User: An exposed phenylalanine stands on one helix of this peptidyl-prolyl cis-trans isomerase, among other nonpolar side chains. How does a 75-residue minibinder meet it?

Target: MEIKEKDFIEVNFTGKTQDGETFDSTLKEELDKIDPADGNKINPKPFIFCVGKDMFLKSLDKFLIGKEIGKKYSVKLKPEEAFGKRSPSLIQRVPIRLFHEQKIKPIMGTTLNFDGRIGKILIVSGGRVMVDFNHLLAGKDVQYEIEVIRKVEDTKEKIKALTDFLFKRELEFDLREKDKKIIFKVEKPLVEFLKLFNDKFKETLDLEIETEIINEPKEFSKNLSKENSENDKKSQQSL

Starting binder: MYYSPFGLAAIAFEMFLELLKEIEEEEDKEKIYKLLKKFYKKIKKIKEQYANADISQEDFDIMLKAIEKLIKEFQ

The predicted pose of the binder on its target:
């Protein structure tokens, strides 16, 4: 079976640098090589995505069109086809006081999260810290080993793949397939956020997003709110 | 690195959830405006970090435009 644009496929992959170091994988054994301490906290799974719809590296996406289900591929990518060239403008000075105010000791060679940006400490000198904000793989040749497991046909699996890609979580939904609609059950603040991505669901699945507002989900309720306590009592009473 | 982001929207979504928590606890409209501007700058810096990567920027652009409109409402 030949892979076509807009097919959903399930793959296992392992990404390695030119020197053979694994930097990413859907396989537990390979992930454990990257950081054994963090590897025990990660339960990797095969990656499901819509081919040709910008859900993978564009070069891998293009490569997979016309390839066969059930086969393994090895793909080498130059920086321009992967994580890009290094930019000198992303090597920046950070006052050491900002680290002290956060009670963090800057140590050369370590990486830190700077308000969502991952940066690597290059130099600590003279009350300043030089931080490299380039992607850790910028400027590097990489190689992907990809096993194409299957074509995904189930519409609910496809929806979950998209919500995992967009939000790294599952969302509760009803599928009205005859009407070509997905009805997400979300709290009020997420309604407008979900609507931003309606075109992505339409483009990949030919389904439109609708929302049904739930009162107060446990994850986003105010500290003093008790509205979801009634649902928890009902569940316990059923046991 | 299991952290290779093929979906840059997921990064923005997590940061948006943090923003919602900060806004939920804040009632001063001027402070909310400052939080929105700070969020906008954070997302823009992350977009720059991935500017040369072979990954779509569409999701960040959508988020940035939505936040720009929201900031104008609080000016």
């Amino acid at each position: 079976m030949e892979i076509k644009e807009k097919d959903f496929i399930e793959v296992n992959f392992t990404g390695k640098t030119q020197d053979g170091e694994t930097f990413d994988s859907t396989l537990k054994e390979e992930l454990d090589k990257i950081d054994p301490a963090d590897g025990n906290k990660i339960n990797p799974k095969p990656f499901i995505f819509c081919v040709g719809k910008d859900m993978f590296l564009k070069s891998l996406d293009k490569f997979l069109i016309g390839k066969e289900i059930g086969k393994k591929y090895s793909v080498k990518l130059k920086p321009e086809e992967a994580f890009g060239k290094r930019s000198p403008s992303l090597i920046q000075r950070v006052p050491i006081r900002l680290f002290h105010e956060q009670k963090i000791k800057p140590i050369m060679g370590t990486t830190l999260n700077f308000d969502g940006r991952i940066g690597k400490i290059l130099i600590v000198s003279g009350g300043r810290v030089m931080v490299d904000f380039n992607h850790l793989l910028a400027g590097k040749d990489v190689q992907y080993e990809i096993e194409v497991i299957r074509k995904v046909e189930d519409t609910k699996e496809k929806i979950k793949a998209l919500t995992d890609f967009l939000f790294k979580r599952e969302l509760e939904f009803d599928l009205r397939e005859k009407d070509k609609k997905i009805i997400f059950k979300v709290e009020k603040p997420l309604v407008e956020f979900l609507k931003l991505f309606n075109d992505k669901f339409k483009e990949t699945l030919d389904l439109e997003i609708e929302t049904e507002i739930i009162n107060e989900p446990k994850e986003f309720s105010k500290n003093l709110s008790k509205e979801n306590s009634e649902n928890d009592k009902k569940s316990q009473q059923s046991l | 690195m299991y952290y290779s982001p093929f979906g840059l929207a997921a990064i923005a979504f997590e940061m948006f959830l943090e923003l919602l928590k900060e806004i939920e606890e804040e009632e001063d409209k001027e402070k909310i405006y400052k939080l929105l501007k700070k969020f906008y700058k954070k997302i823009k810096k992350i977009k720059e970090q991935y500017a040369n990567a072979d990954i779509s920027q569409e999701d960040f652009d959508i988020m940035l435009k939505a936040i720009e409109k929201l900031i104008k409402e609080f000016q």

Reply: That residue is the target's Phe193, and the binder's first and third helices reach it through Phe13, Phe16 and Met63. The second helix lies along target residues 115 to 118, and in the following loop the binder's Asp54 hydrogen bonds to the target's Lys58, Ser59 and Ala82. Every structure and outcome here is a computer prediction of the interface, with nothing measured in a lab. Each trial is compared with the reference, the best design so far.

User: Is the variant with Lys65Phe and Ala66Tyr worth pursuing?

Reply: Yes, it is predicted to bind better, and it becomes the reference. On the third helix, Lys65 has no lasting contact and Ala66 reaches only the target's Leu196. In a shifted pose, Phe65 meets Leu196, while Tyr66 spans Glu192, Phe193 and Leu196. The rings probably bury more of this greasy helix, though neither swap is tested alone.

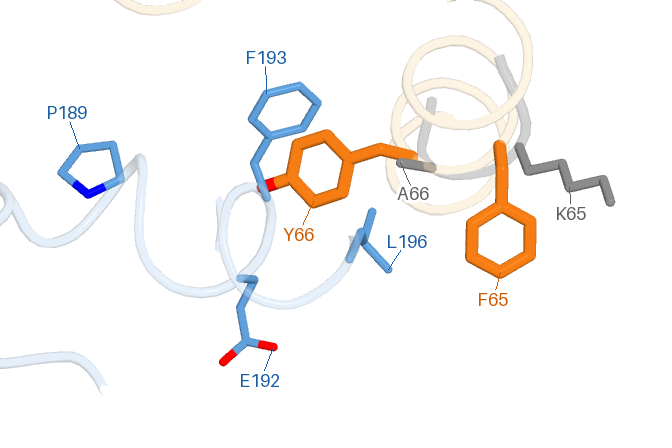
Lys65Phe and Ala66Tyr near target Glu192, Phe193 and Leu196, with the old binder laid onto the new pose, old side chains gray, new ones orange and target residues blue. Throughout, dashed lines are the polar contacts of just the one model drawn; the discussion ignores those that don't recur across predictions.

User: Do Lys45Gln, Ile46Thr and Phe74Tyr compromise recognition of the target?

Reply: Yes, predicted recognition suffers, so the reference stays. On the second helix, Gln45 still touches the target's Arg117 without lysine's like charge, but Thr46 loses isoleucine's contact with Gly116. Position 74 stays outside the interface. The binder moves and Phe65 leaves the target's Leu196, so lost nonpolar contact may outweigh any relief of repulsion.

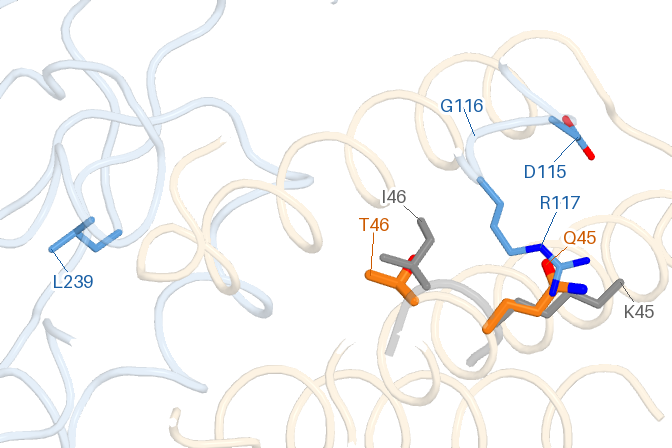
Lys45Gln and Ile46Thr near target Asp115, Gly116 and Arg117.

User: Are Met1Trp and Phe6Leu expected to increase affinity?

Reply: No, no change is expected, and neither is kept. Position 1 has no stable contact either way. In the opening loop, Phe6 rests against the target's Phe47, Phe56 and Leu57, whereas Leu6 only grazes Phe47 and Phe165 in a shifted pose. The contacts don't explain why that loss is tolerated.

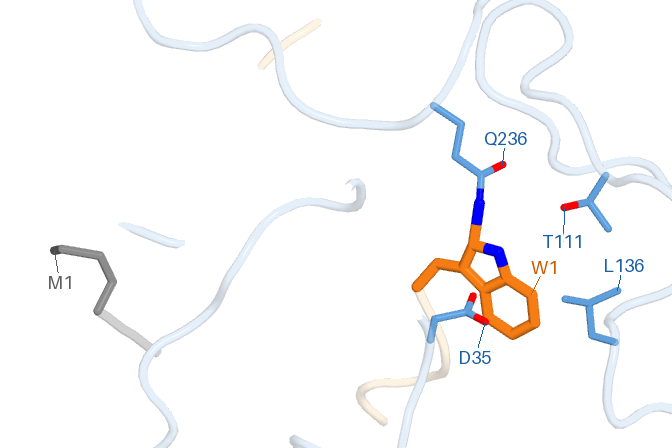
Met1Trp near target Asp35, Thr111 and Leu136, with the old binder laid onto the new pose.

User: Say what Lys34Gln and Gln75Ser do to the interaction.

Reply: Nothing notable; the modelled interaction holds, and the reference stands. Although the pose moves, neither position 34 on the second helix nor position 75 at the chain's end engages the target, before or after.

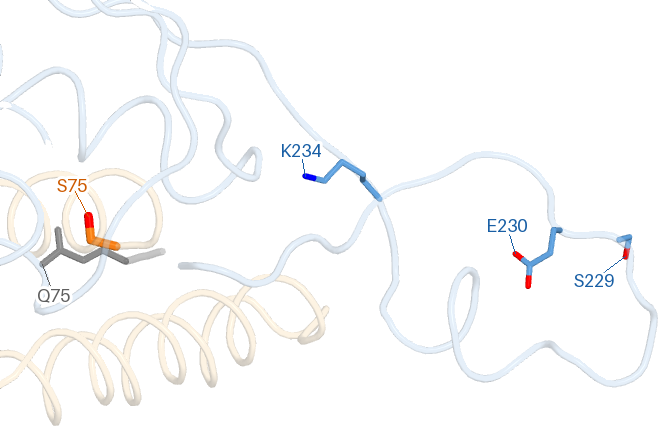
Gln75Ser with target Ser229, Glu230 and Lys234.

User: Should I worry about Phe16Thr and Lys42Glu?

Reply: Yes, binding is predicted to worsen, so both are dropped. Thr16 on the first helix still touches the target's Phe193, but offers less nonpolar surface than a ring. On the second helix, Glu42 puts a negative charge beside the target's Asp115, where lysine offers a positive one. Either could hurt, and Phe65 also loses the target's Leu196 as the pose shifts.

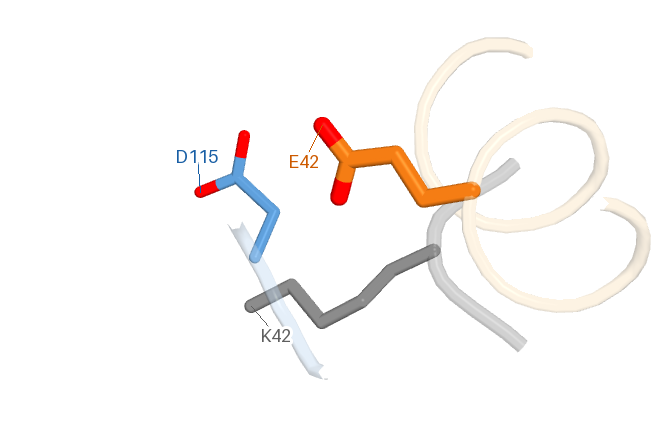
Lys42Glu beside target Asp115.

User: Is the variant with Phe13Met and Ala53Glu worth pursuing?

Reply: Yes, modelled binding improves, making this the reference. Phe13 on the first helix touches the target's Phe167, Arg169, Leu190 and Phe193; Met13 keeps just the phenylalanines. In the loop, Glu53 retains alanine's contact with the target's Phe83 and adds His135. The pose shifts, giving up backbone hydrogen bonds from the binder's Ala10 and Asn52 while its first residues gain contacts. Methionine's flexibility or glutamate's reach could be responsible.

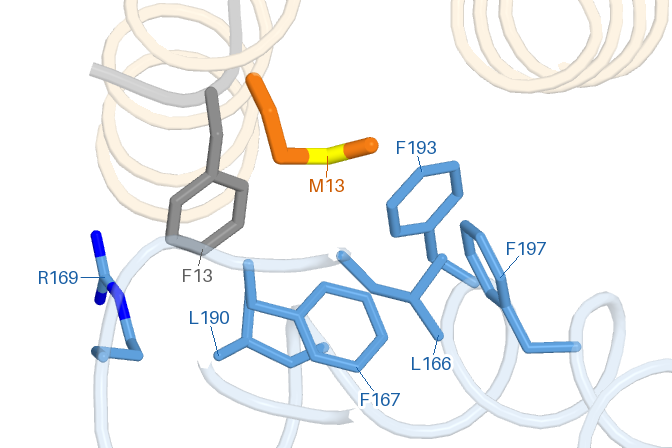
Phe13Met among target Phe167, Arg169, Leu190 and Phe193.

User: Do Phe16Lys and Glu53Ile compromise recognition?

Reply: Yes, severely in the prediction, and the reference is unchanged. Lys16 still meets the target's Phe193, and Ile53 still meets Phe83 and His135, so the partners alone don't explain it. A charge against the nonpolar patch may be costly, or branching near the backbone may strain the binder's loop.

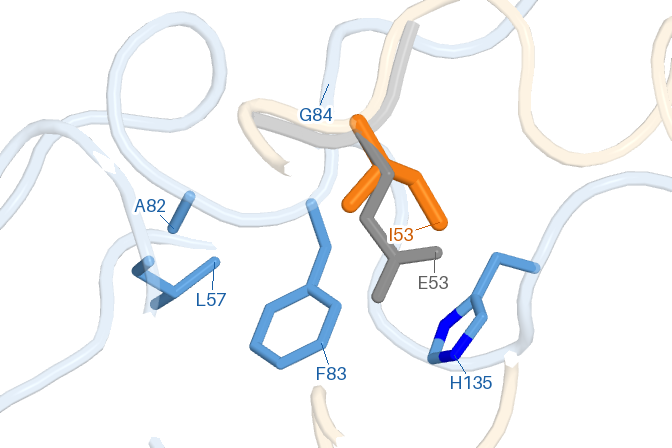
Glu53Ile near target Ala82, Phe83 and His135.

User: Are Ser4Glu, Phe16Met and Glu24Asp expected to raise affinity?

Reply: No, it is expected to stay about level, so none carries forward. Ser4 only brushes the target's Asp24, while Glu4 contacts Phe23, Asp24 and Phe83, hydrogen bonding to Asp24 and His135. Met16 preserves a nonpolar contact with the target's Phe193. On the first helix, the shorter binder Asp24 keeps the target's Pro189 but loses the salt bridge to Lys188. Gains and losses may cancel.

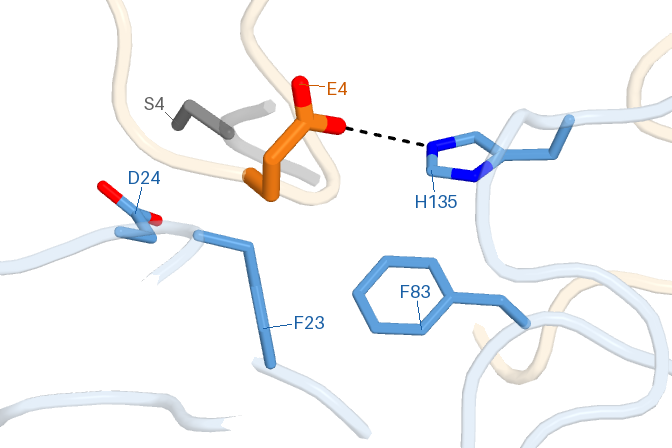
Ser4Glu with target Phe23, Asp24, Phe83 and His135.

User: What do Phe6Leu and Tyr50Lys do to the interaction?

Reply: They loosen it in the prediction, and both are set aside. Phe6 now sits against the target's Met55, Phe56 and Phe165, but Leu6 reaches only Phe47. On the second helix, Lys50 loses tyrosine's contact with the target's His135, and the pose shifts. Phe6Leu is tolerated alongside Met1Trp, which casts suspicion on the lysine, though that comparison uses a different reference.

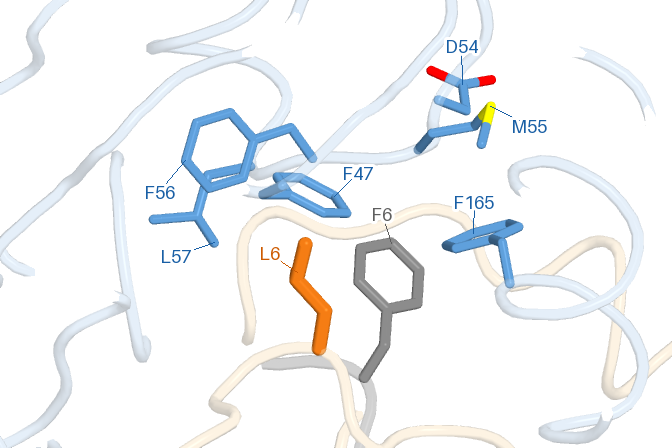
Phe6Leu near target Phe47, Met55, Phe56 and Phe165.

User: Should Ile55Val and Glu58Thr worry me?

Reply: Yes, weaker binding is predicted, so the reference holds. In the loop, Ile55 leans on the target's Leu57, which the shorter valine only skims. On the third helix, Thr58 forfeits glutamate's salt bridge with the target's Lys200. Both losses plausibly contribute, and the binder's Tyr2 also sheds contacts as the pose moves.

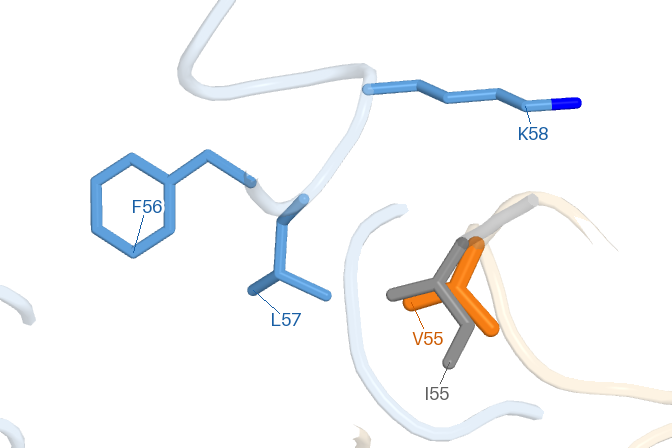
Ile55Val near target Phe56, Leu57 and Lys58.

User: Is the variant with Leu17Ala and Met63Phe worth pursuing?

Reply: No, it is predicted to bind far worse and is discarded. Leu17 on the first helix lies against the target's Arg169, Leu190 and Phe193, whereas alanine just brushes Arg169. Position 63 keeps its contact with Phe193, and the pose shifts. Removing leucine probably leaves a gap, although the rigid ring at 63 could also crowd the interface.

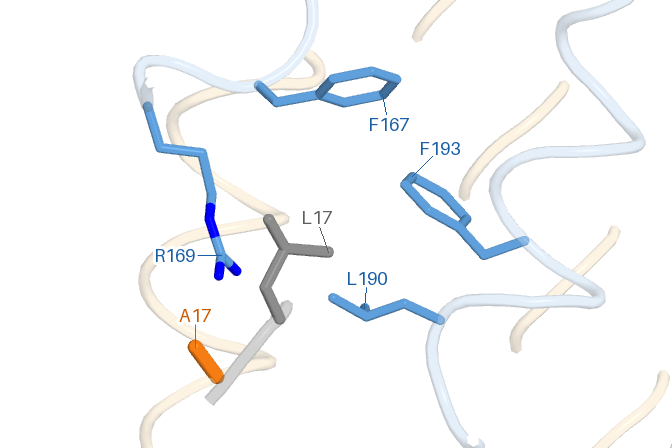
Leu17Ala facing target Phe167, Arg169, Leu190 and Phe193.

User: Do Glu24Asp and Glu25Asp compromise recognition?

Reply: Yes, predicted recognition falls sharply, and the reference stays. Glu24 pairs with the target's Lys188 and touches Pro189, while Glu25 has no regular partner. The variant cannot be placed reliably, so its contacts are unknown. Glu24Asp is tolerated in the trial with Ser4Glu, so losing the salt bridge seems an incomplete explanation. Aspartate suits helices poorly, and adjacent ones may destabilize the first helix.

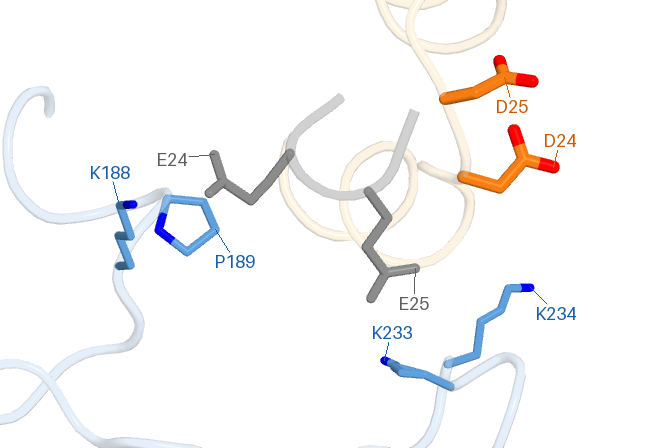
Glu24Asp and Glu25Asp near target Lys188 and Pro189, with the variant laid onto the earlier design's pose.

User: Are Phe6Tyr and Gln49Trp expected to increase affinity?

Reply: No, a large decrease is expected, and neither is kept. Tyr6 keeps the target's Phe165 and hydrogen bonds to the Met55 backbone, but loses Phe56. On the second helix, Gln49 hydrogen bonds to the backbone of the target's Ile118 and Phe133. Tryptophan retains contact with Arg117 and Phe133 and adds Leu90 and Gln92, but forms neither bond. Extra bulk may be a poor trade for those bonds, and the new hydroxyl may suit its nonpolar surroundings badly.

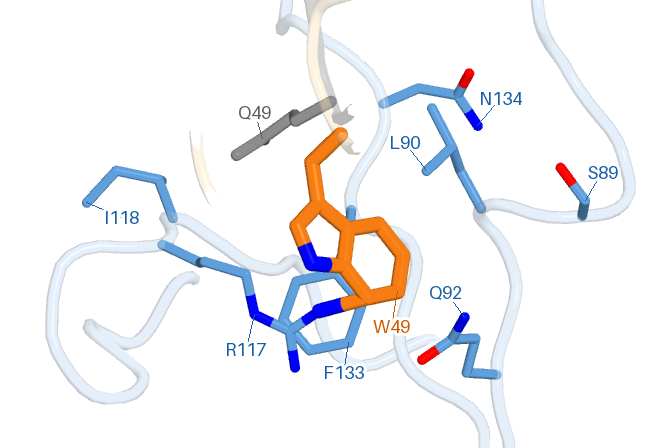
Gln49Trp among target Leu90, Gln92, Arg117, Ile118 and Phe133.

User: Say what Met13Arg, Leu17Arg and Met63Phe do to the interaction.

Reply: They loosen it greatly in the prediction, leaving the reference in place. All three original residues touch the target's Phe193, with Met13 also reaching Phe167, and Leu17 reaching Leu190 and Arg169. No trustworthy arrangement emerges for the variant. Burying arginines in this greasy patch, near a target arginine, is probably costly. Met63Phe appears in both steep declines involving position 17, so it may share the blame.

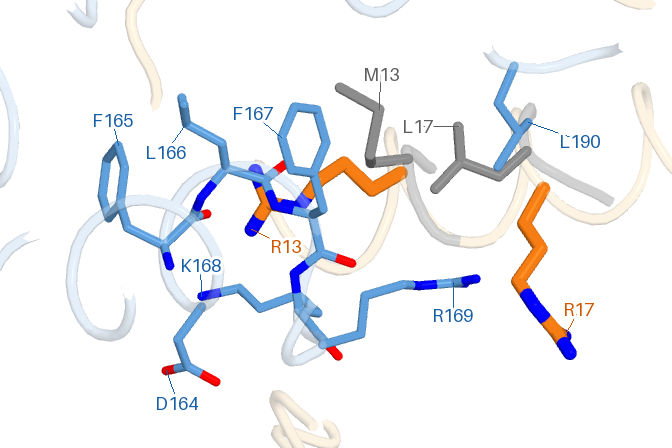
Met13Arg and Leu17Arg near target Phe167, Arg169 and Leu190, with the variant laid onto the earlier design's pose.

User: Is there reason to worry about Lys45Met and Glu53Asp?

Reply: Yes, modelled binding weakens, so both are dropped. Met45 stays against the target's Arg117 and removes the like charge, but Asp53 loses both Phe83 and His135. Aspartate may be too polar close to the backbone to settle against those rings. The binder's Tyr2 and Tyr3 also lose contacts.

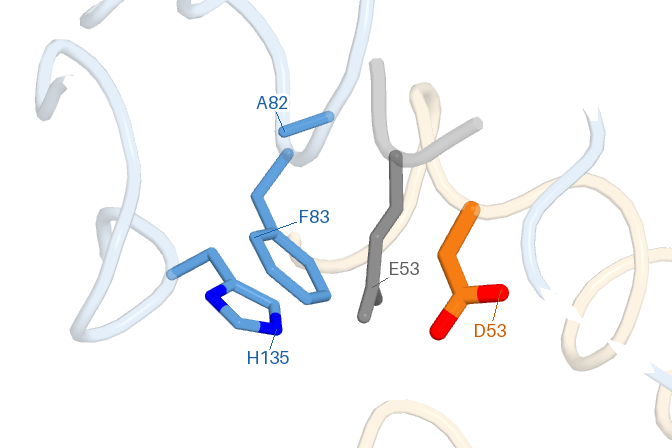
Glu53Asp near target Ala82, Phe83 and His135.

User: Is the variant with Ala10Gln, Tyr50Val and Glu53Leu worth pursuing?

Reply: Yes, it is predicted to bind better and becomes the reference. On the first helix, Gln10 keeps alanine's contact with the target's Lys168 and adds a hydrogen bond to the Phe165 backbone. Val50 only grazes the target's His135, so tyrosine's fuller contact seems dispensable. Leu53 meets Phe83 and His135 as glutamate does, but without a charge. The binder's Asn52 also regains its bond to the target's Lys85 backbone. No single swap can take the credit.

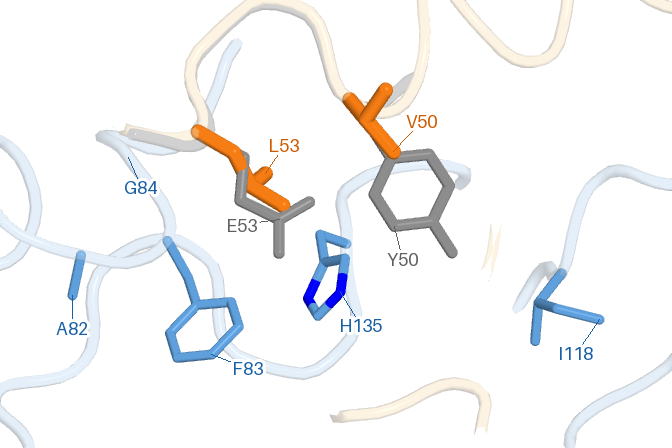
Tyr50Val and Glu53Leu near target Phe83, Ile118 and His135.

User: Which design is best overall?

Reply: That last one, which has a confidently modelled interface and is predicted to bind far better than the start. It carries Ala10Gln, Phe13Met, Tyr50Val, Ala53Leu, Lys65Phe and Ala66Tyr.

Final binder: MYYSPFGLAQIAMEMFLELLKEIEEEEDKEKIYKLLKKFYKKIKKIKEQVANLDISQEDFDIMLFYIEKLIKEFQ

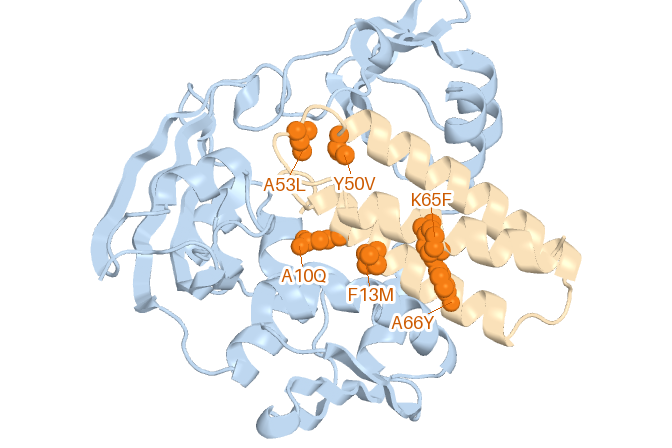
The whole final complex, with the target pale blue, the binder pale orange and side chains that differ from the start as orange spheres.

User: What does this target want from a binder?

Reply: The predictions favor broad nonpolar cover around the target's Phe193 and Leu196, from the binder's Met13, Phe16, Leu17, Leu20, Ile62 and Met63, plus aromatic rings at 65 and 66. Nearby in the complex, the binder's Phe6, Leu53 and Ile55 cover the target's Phe56, Phe83 and Leu57, respectively.

They also favor polar groups that meet the target's backbone: the binder's Gln10, Gln49, Asn52 and Asp54. At the edges, the binder's Glu24 and Lys42 complement the target's Lys188 and Asp115.

They disfavor variants with positive charges at binder positions 13, 16, 17 or 50, a negative one at 42, bulky rings at 49 or 63, smaller residues at 17, 46 or 55, isoleucine or aspartate at 53, or paired aspartates at 24 and 25. Every swap comes with others, so each of these preferences remains an inference.